# Fitting an antibody to an FeS cluster biogenesis protein

A phenylalanine juts from a strand of the target, a bacterial FeS cluster biogenesis domain-containing protein, and meets both chains of an antibody Fv. Around it lie further strands, acidic side chains and a helix. What should the antibody offer such a surface?

Target sequence: MIQITPSAVTEIKKLLAEQNQPNMGLRVAVFSGGCSGMSYRLVFDEKQEHDQIQDFDGLKVFIDEQSNTLLEGTSIDFVDSAEERGFKFSNPNIPKEPDCGGCRGCH

Starting antibody: VH: EVQLVQSGAEVKKPGESLRISCKGSGYTFTDHYISWVRQMPGKGLEWMGRINPGSSRTNYSPSFQGHVTLSADKSISTAYLQWSSLKASDTAIYYCARMASRSQPVFFSWGQGTLVTVSS VL: DIQMTQSPSSLSASVGDRVTITCRASQSTLFAVNWYQQKPGKAPKLLIYADDNLKSGVPSRFSGRLSGTDFTLTISSLQPEDFATYYCQQSNYRPWTFGQGTKVEIK

Predicted complex (target, then binder):
């Protein structure tokens, strides 16, 4: 299961409304690997076969079978401050980021 | 090694039909969407649509909806791009590309391209 | 549809130069820009996915970054084999769209 903060839900709903496409929700996906250990992706998409579905105050969230295990315990927040604006991902179950001198893709 | 091998170049006239192919190997064919990307002469890249080879589910870019058909034959690990009636403006190179997963729109592997020339 | 505008459209540089290519989306994105290299007569090749992750086998002189509203590709020390056209691609909103390309020429 993932968590999405109220501020993130609000921002995602705003962005989704701009698309004016019924039946769209938020797809949350992840690659393992790379320099940071995890590479998160947010995509507006329709429900796909075998998706896990979560609901956050009317926002439908789809997670594919391949991402579901890697996303366990993930939290999505939205930060809007003078220093930065954007979505933040955290997962207390994932080790702190490794030294990124020699990291390569997730294959 | 993941490979996508496309059928050879085609020279056609407006109004003719055409089906080009993309054969995948080195991975489980039904685990990844195949997308098609057009590159018109001297132009950039345009996503045309994708197909889930396991379910045959498709999504088309609005610019190509109704003009092309995507299909797949999972028994031979092959995806197809098809026109029922070609136009001169269909002259381009067409690439197939394997998506990183069914849900992640990253084109990790590309076919070599198929040049389609449509002229009177 | 989201337009991706690359800057510059072309550039000439010497071997060893630092090269930066910028990509900007016409609308807010959730972040997730991929970068591709295309050499003349060849298929595109993925370099960087999800903003800053190198694909396996891509030299470490390539890097990607989100800075404010701009997505950038940097080649830290240009090599003769880096002569190519580079495309960014947004992956948040279908239809997925590419930038118009940046042609990099070696002096």
């Amino acid at each position: 299961m993932i968590q999405i903060t109220p501020s993130a839900v609000t921002e995602i709903k705003k962005l989704l409304a701009e698309q004016n496409q019924p039946n769209m929700g938020l797809r949350v996906a992840v690659f393992s690997g790379g320099c940071s250990g995890m590479s998160y992706r947010l995509v507006f998409d329709e429900k796909q076969e075998h998706d896990q579905i979560q609901d956050f105050d009317g926002l439908k969230v789809f997670i594919d079978e391949q991402s579901n295990t890697l996303l366990e315990g993930t939290s999505i927040d939205f930060v809007d401050s003078a220093e930065e604006r954007g979505f933040k991902f955290s997962n207390p179950n994932i080790p702190k980021e490794p030294d990124c001198g020699g990291c390569r893709g997730c294959h | 090694e993941v490979q996508l091998v496309q059928s050879g170049a085609e020279v056609k006239k407006p109004g003719e039909s055409l089906r080009i192919s993309c054969k995948g190997s080195g991975y489980t064919f039904t685990d990844h969407y195949i997308s098609w990307v057009r590159q018109m002469p001297g132009k950039g890249l345009e996503w045309m649509g994708r197909i889930n080879p396991g379910s045959s589910r498709t999504n088309y870019s609005p610019s190509f909806q109704g003009h092309v058909t995507l299909s797949a034959d999972k028994s031979i690990s092959t995806a197809y791009l098809q026109w029922s009636s070609l136009k001169a403006s269909d002259t381009a190179i067409y690439y197939c590309a394997r998506m990183a997963s069914r849900s992640q729109p990253v084109f990790f592997s590309w076919g070599q391209g198929t040049l389609v020339t449509v002229s009177s | 549809d989201i337009q991706m505008t690359q800057s510059p459209s072309s550039l000439s540089a010497s071997v060893g130069d630092r090269v930066t290519i910028t990509c900007r989306a016409s609308q807010s994105t959730l972040f997730a820009v991929n970068w591709y290299q295309q050499k003349p007569g060849k298929a595109p090749k993925l370099l960087i996915y999800a903003d800053d992750n190198l694909k396996s086998g891509v030299p470490s002189r390539f890097s990607g970054r989100l800075s404010g509203t701009d997505f950038t590709l940097t080649i830290s020390s240009l090599q003769p084999e880096d002569f190519a056209t580079y495309y960014c691609q947004q992956s948040n909103y279908r239809p997925w769209t590419f930038g118009q390309g940046t042609k990099v020429e070696i002096k």

Nothing here is measured in a laboratory: structures and effects on binding all come from a model. H: and L: mark heavy- and light-chain residues, numbered sequentially along each chain, and unprefixed residues belong to the target. Each design is made from, and compared with, the best so far, called the reference.

## L:p.Leu30Val

L:Leu30, in CDR-L1, nestles among Leu15, Leu42, Phe44 and Phe87. What happens with a shorter side chain?

The swap brings a predicted loss and is dropped. The model cannot place this antibody reliably, but valine may reach the hydrophobic cluster less well.

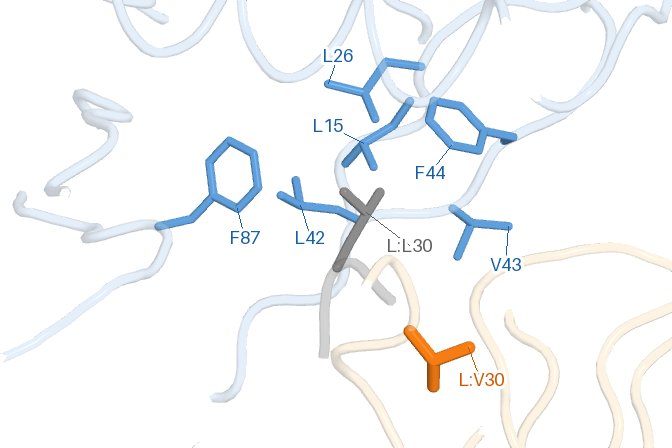
L:p.Leu30Val overlaid on the reference pose, with the old side chain gray, the new one orange, and target residues including Leu15, Leu42, Phe44 and Phe87 blue. Each close-up shows one of several predicted models, with close polar atoms joined by dashes; the discussion ignores those that don't recur across predictions.

## L:p.Ala50Tyr

L:Ala50, in CDR-L2, rests against Arg41. How does a ring fare there?

It is predicted to be neutral, so alanine stays. The pose shifts, and tyrosine touches Phe31 and Arg41, with a backbone hydrogen bond to the latter. Extra contacts need not add up to an advantage.

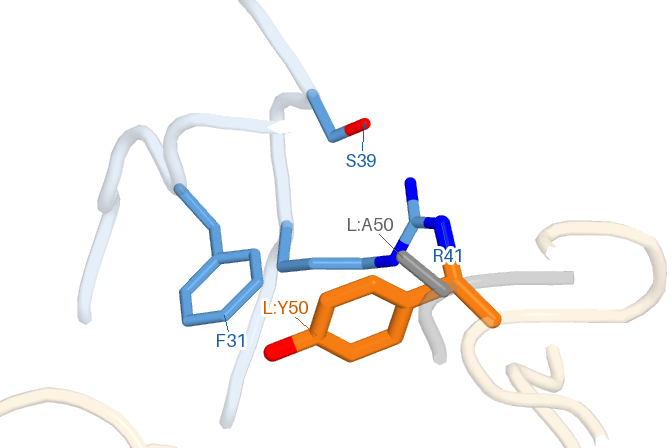
L:p.Ala50Tyr beside Phe31, Ser39 and Arg41.

## H:p.Ser103Asn and L:p.Ser91Ala

H:Ser103, in CDR-H3, touches Arg27 and hydrogen-bonds to Asp64, while L:Ser91, in CDR-L3, grazes Val43. What if both serines go?

This design is less likely to bind, by the model, and is set aside. Without a dependable structure, neither swap can be singled out.

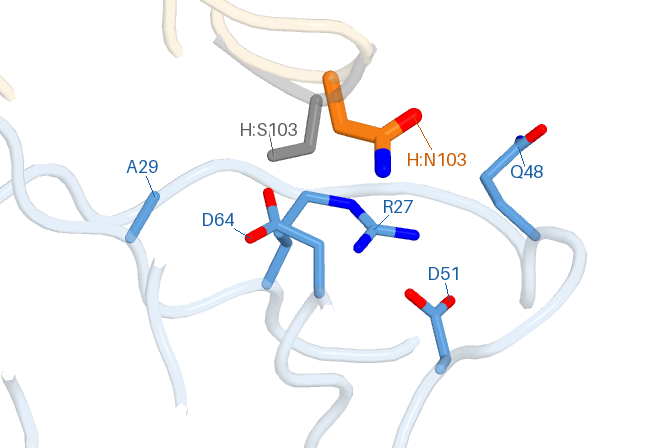
H:p.Ser103Asn near Arg27, Ala29 and Asp64.

## H:p.Val106Lys and L:p.Asn92Tyr

H:Val106, in CDR-H3, lies against Phe31. L:Asn92, in CDR-L3, hydrogen-bonds to the backbones of Leu42 and Phe44. How do lysine and tyrosine compare?

The predicted loss is large, and the reference stands. No trustworthy pose emerges. A charge beside Phe31 could be costly, as could a bulky ring against the strand's backbone.

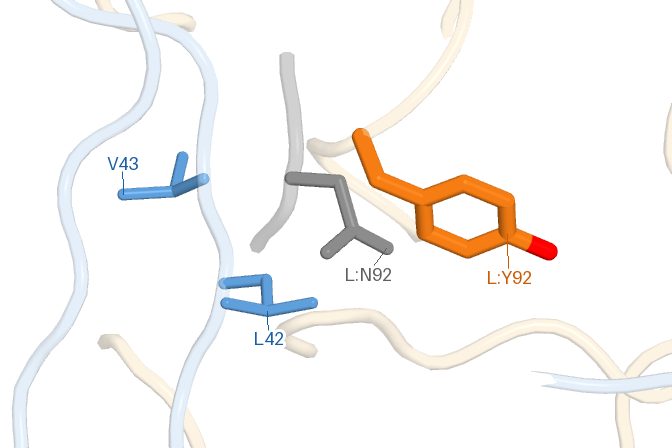
L:p.Asn92Tyr beside Leu42 and Val43.

## L:p.Tyr93Phe

L:Tyr93, in CDR-L3, sits between Gln19 on the helix and Phe44 on a strand. Does its hydroxyl matter?

Without it, the antibody is expected to be a stronger binder, and it becomes the reference. In a shifted pose, the ring also reaches Leu15 and Leu16, and L:Gln27 hydrogen-bonds to Gln19. Phenylalanine probably settles into this greasy patch without the cost of burying a polar group.

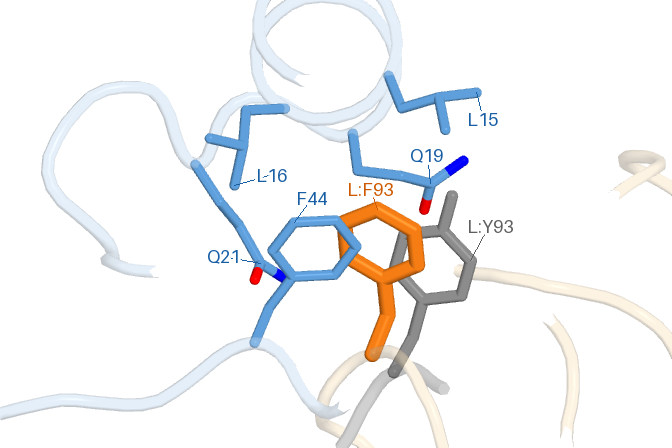
L:p.Tyr93Phe among Leu15, Leu16, Gln19 and Phe44.

## H:p.Arg57Ser and L:p.Arg94Met

H:Arg57, in CDR-H2, forms a salt bridge with Glu46, and L:Arg94, in CDR-L3, pairs with both Asp45 and Glu46. What follows when both charges go?

The pair is predicted to be strongly deleterious and is discarded. As the pose moves, serine hydrogen-bonds to Glu46 and methionine meets Met24. These contacts seem poor substitutes for salt bridges to an acidic patch.

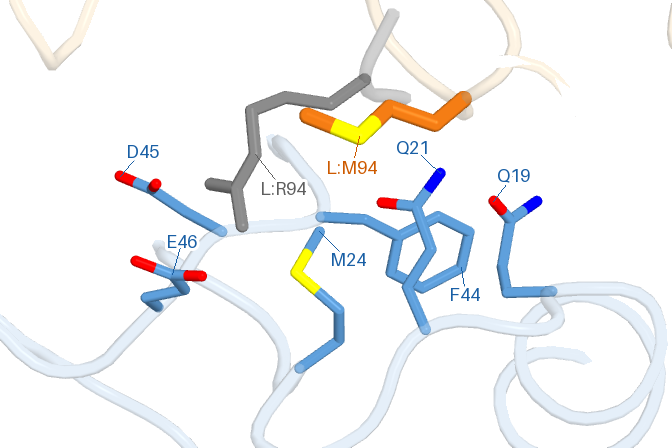
L:p.Arg94Met near Met24, Asp45 and Glu46.

## L:p.Thr29Pro and L:p.Phe93Leu

L:Thr29, in CDR-L1, has no lasting contact, whereas L:Phe93 touches Leu15, Leu16, Gln19 and Phe44. How do proline and leucine serve?

A weaker binder is expected, so neither is kept. Proline brushes Leu15, and L:Leu93 retains only Gln19 and Phe44. Leucine may fill the patch less well than a ring, though proline could also distort its own loop.

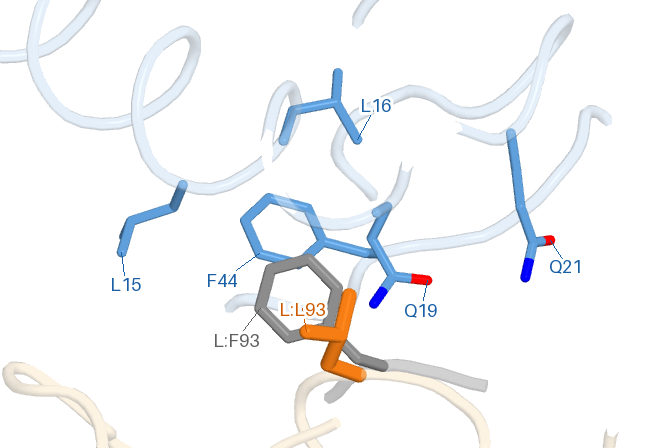
L:p.Phe93Leu among Leu15, Leu16, Gln19 and Phe44.

## H:p.Ser103Gly and L:p.Phe93Tyr

H:Ser103 now leans on Arg27, and L:Phe93 spans helix and strand. What does glycine do alongside a restored tyrosine?

By the model, this design is much less likely to bind, and the reference holds. Glycine makes no stable contact, and tyrosine loses Leu15 and Leu16. The hydroxyl probably contributes, while glycine's share is unknown.

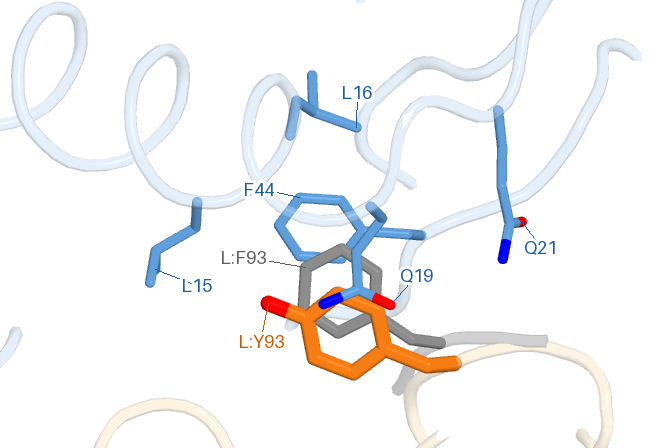
L:p.Phe93Tyr with Leu15, Leu16, Gln19 and Phe44.

## H:p.Arg57Ser and L:p.Phe31Tyr

H:Arg57 engages Glu46 and the Lys47 backbone, while L:Phe31, in CDR-L1, has no consistent partner. What comes of putting a hydroxyl at each position?

The result is a predicted loss, and both swaps are dropped. The pose shifts, serine finds no steady partner, and tyrosine only skims Tyr40, Arg41 and Phe87. The missing salt bridge is a plausible cause, though it is not tested alone.

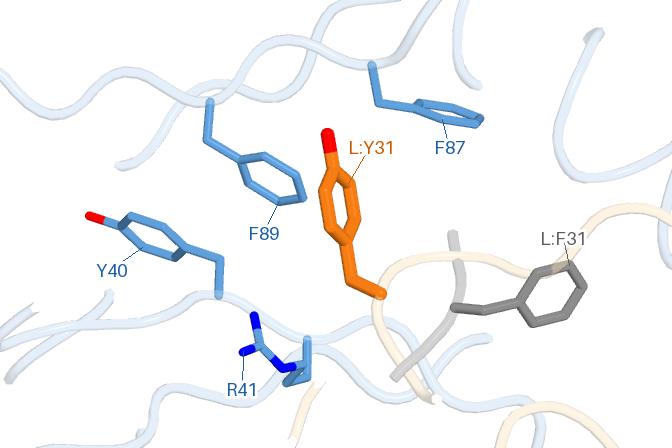
L:p.Phe31Tyr near Tyr40, Arg41, Phe87 and Phe89.

## H:p.Gln104Arg and L:p.Thr29Ser

H:Gln104, in CDR-H3, lies over Ala29 and Phe31, and L:Thr29 has no regular contact. What if the first grows and the second shrinks?

Together they are predicted to be deleterious and are not retained. Arginine adds hydrogen bonds to Ser67 and the Val30 backbone, and serine to Glu11 and Arg85. However, L:Leu30 leaves Leu15, Leu42 and Phe44, so the polar gains may not repay the lost packing.

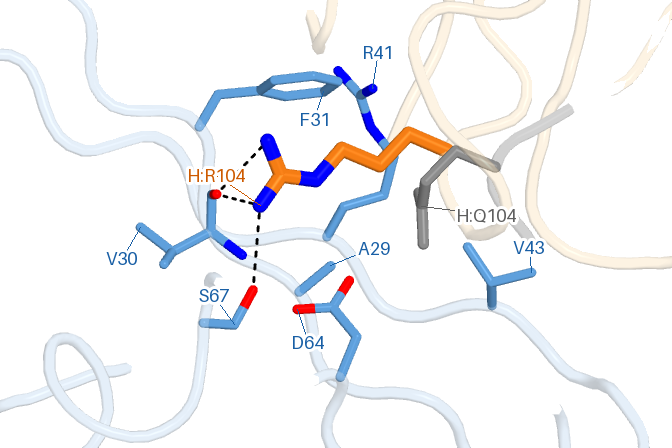
H:p.Gln104Arg with Ala29, Val30, Phe31 and Ser67.

## L:p.Phe93Thr

L:Phe93 bridges Leu15, Leu16, Gln19 and Phe44. How does a small polar residue do instead?

This antibody is expected to be a far weaker binder, so phenylalanine stays. In the altered pose, threonine touches only Phe44, and L:Asn92 loses its bond to Leu42. Threonine appears too short to reach the helix.

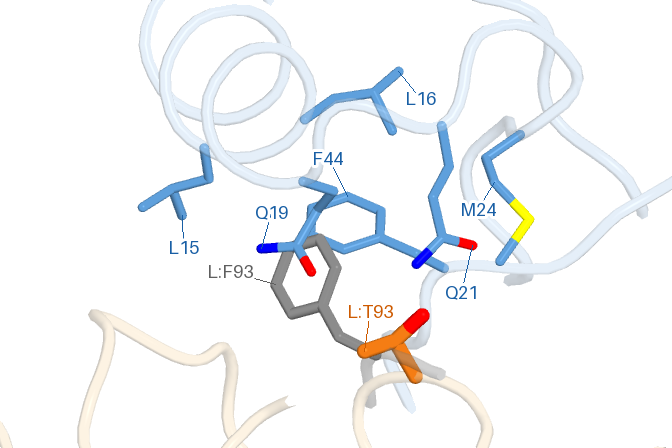
L:p.Phe93Thr among Leu15, Leu16, Gln19 and Phe44.

## H:p.Arg102Leu

H:Arg102, in CDR-H3, just brushes Glu49 and His50. Does its charge count?

The swap is predicted to be neutral, and the reference is unchanged. Leucine grazes Gln48, suggesting a peripheral position that asks little of either side chain.

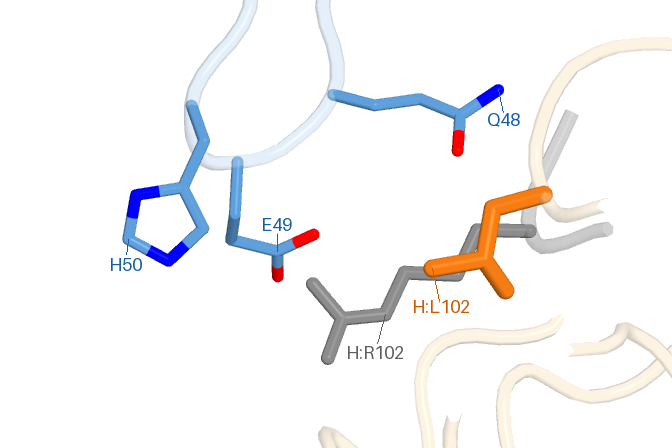
H:p.Arg102Leu near Gln48, Glu49 and His50.

## H:p.Arg102Leu and L:p.Ala32Leu

H:Arg102 sits at the fringe, and L:Ala32, in CDR-L1, touches Arg41. What if both become leucine?

There is a predicted gain, and both swaps enter the reference. H:Leu102 makes no lasting contact, but L:Leu32 reaches Phe31 as well as Arg41. The pose adjusts, bringing H:Val106 onto Phe31. Since the heavy-chain swap alone is neutral, L:Leu32 probably supplies the benefit by filling space beside the target's ring.

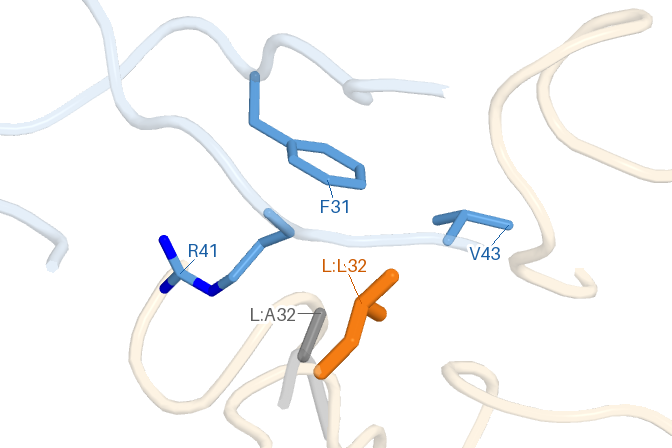
L:p.Ala32Leu beside Phe31, Arg41 and Val43.

## H:p.Arg50Phe and L:p.Phe93Thr

H:Arg50, in CDR-H2, forms a salt bridge with Asp45, and L:Phe93 now contacts Leu15, Gln19 and Phe44. What if one position gains a ring and the other gives one up?

A large predicted loss leaves the reference in place. The model finds no convincing pose. Threonine is already unfavorable alone, so the cost of removing the salt bridge remains unclear.

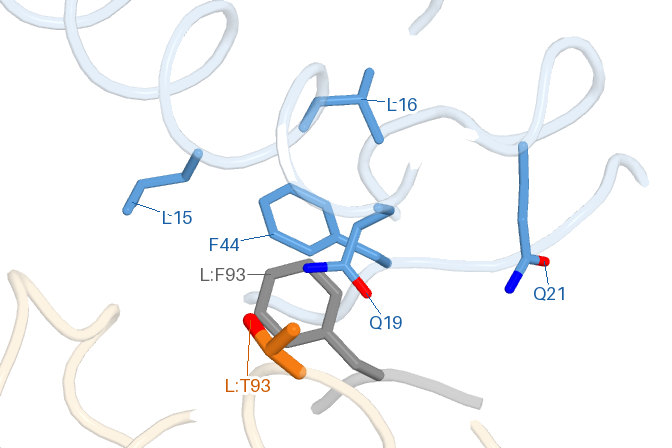
L:p.Phe93Thr with Leu15, Gln19 and Phe44.

## L:p.Phe93Tyr

L:Phe93 still rests on Leu15, Gln19 and Phe44. With the two new leucines present, how does tyrosine fare?

It is predicted to be strongly deleterious and is not adopted. The pose is too uncertain to show why, but the result fits a patch that disfavors a hydroxyl.

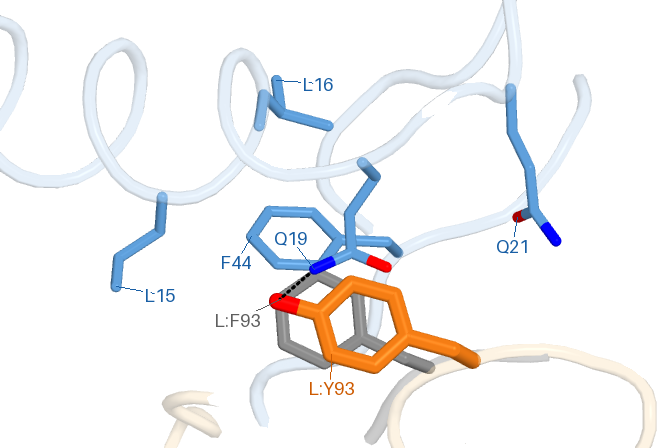
L:p.Phe93Tyr near Leu15, Leu16, Gln19 and Phe44.

## What the predictions favor

The best design carries L:p.Tyr93Phe, L:p.Ala32Leu and H:p.Arg102Leu. It is expected to be a much stronger binder than the start, with moderate confidence in its modelled interface.

Its sequence: VH: EVQLVQSGAEVKKPGESLRISCKGSGYTFTDHYISWVRQMPGKGLEWMGRINPGSSRTNYSPSFQGHVTLSADKSISTAYLQWSSLKASDTAIYYCARMASLSQPVFFSWGQGTLVTVSS VL: DIQMTQSPSSLSASVGDRVTITCRASQSTLFLVNWYQQKPGKAPKLLIYADDNLKSGVPSRFSGRLSGTDFTLTISSLQPEDFATYYCQQSNFRPWTFGQGTKVEIK

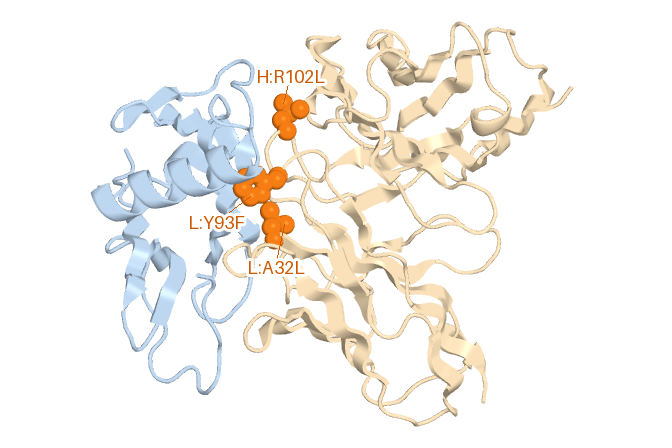
The whole final complex, with the target pale blue, the antibody pale orange and side chains that differ from the start as orange spheres.

The clearest preference is for a plain aromatic ring, L:Phe93, between the helix and Phe44. The predictions also favor hydrophobic bulk from L:Leu32 beside Arg41 and Phe31, whose ring is also flanked by H:Gln104, H:Val106 and L:Tyr49.

The favored design meets Asp45 and Glu46 with positive charge from H:Arg50, H:Arg57 and L:Arg94, and keeps L:Asn92 hydrogen-bonded to the target's backbone. These positions are changed only in paired swaps, so their individual worth is less certain.

Above all, the predictions advise against tyrosine or threonine in place of L:Phe93, and against stripping arginines from opposite the acidic patch. Shortening L:Leu30 is also unfavorable in the starting antibody, although it is not among the final design's main contacts.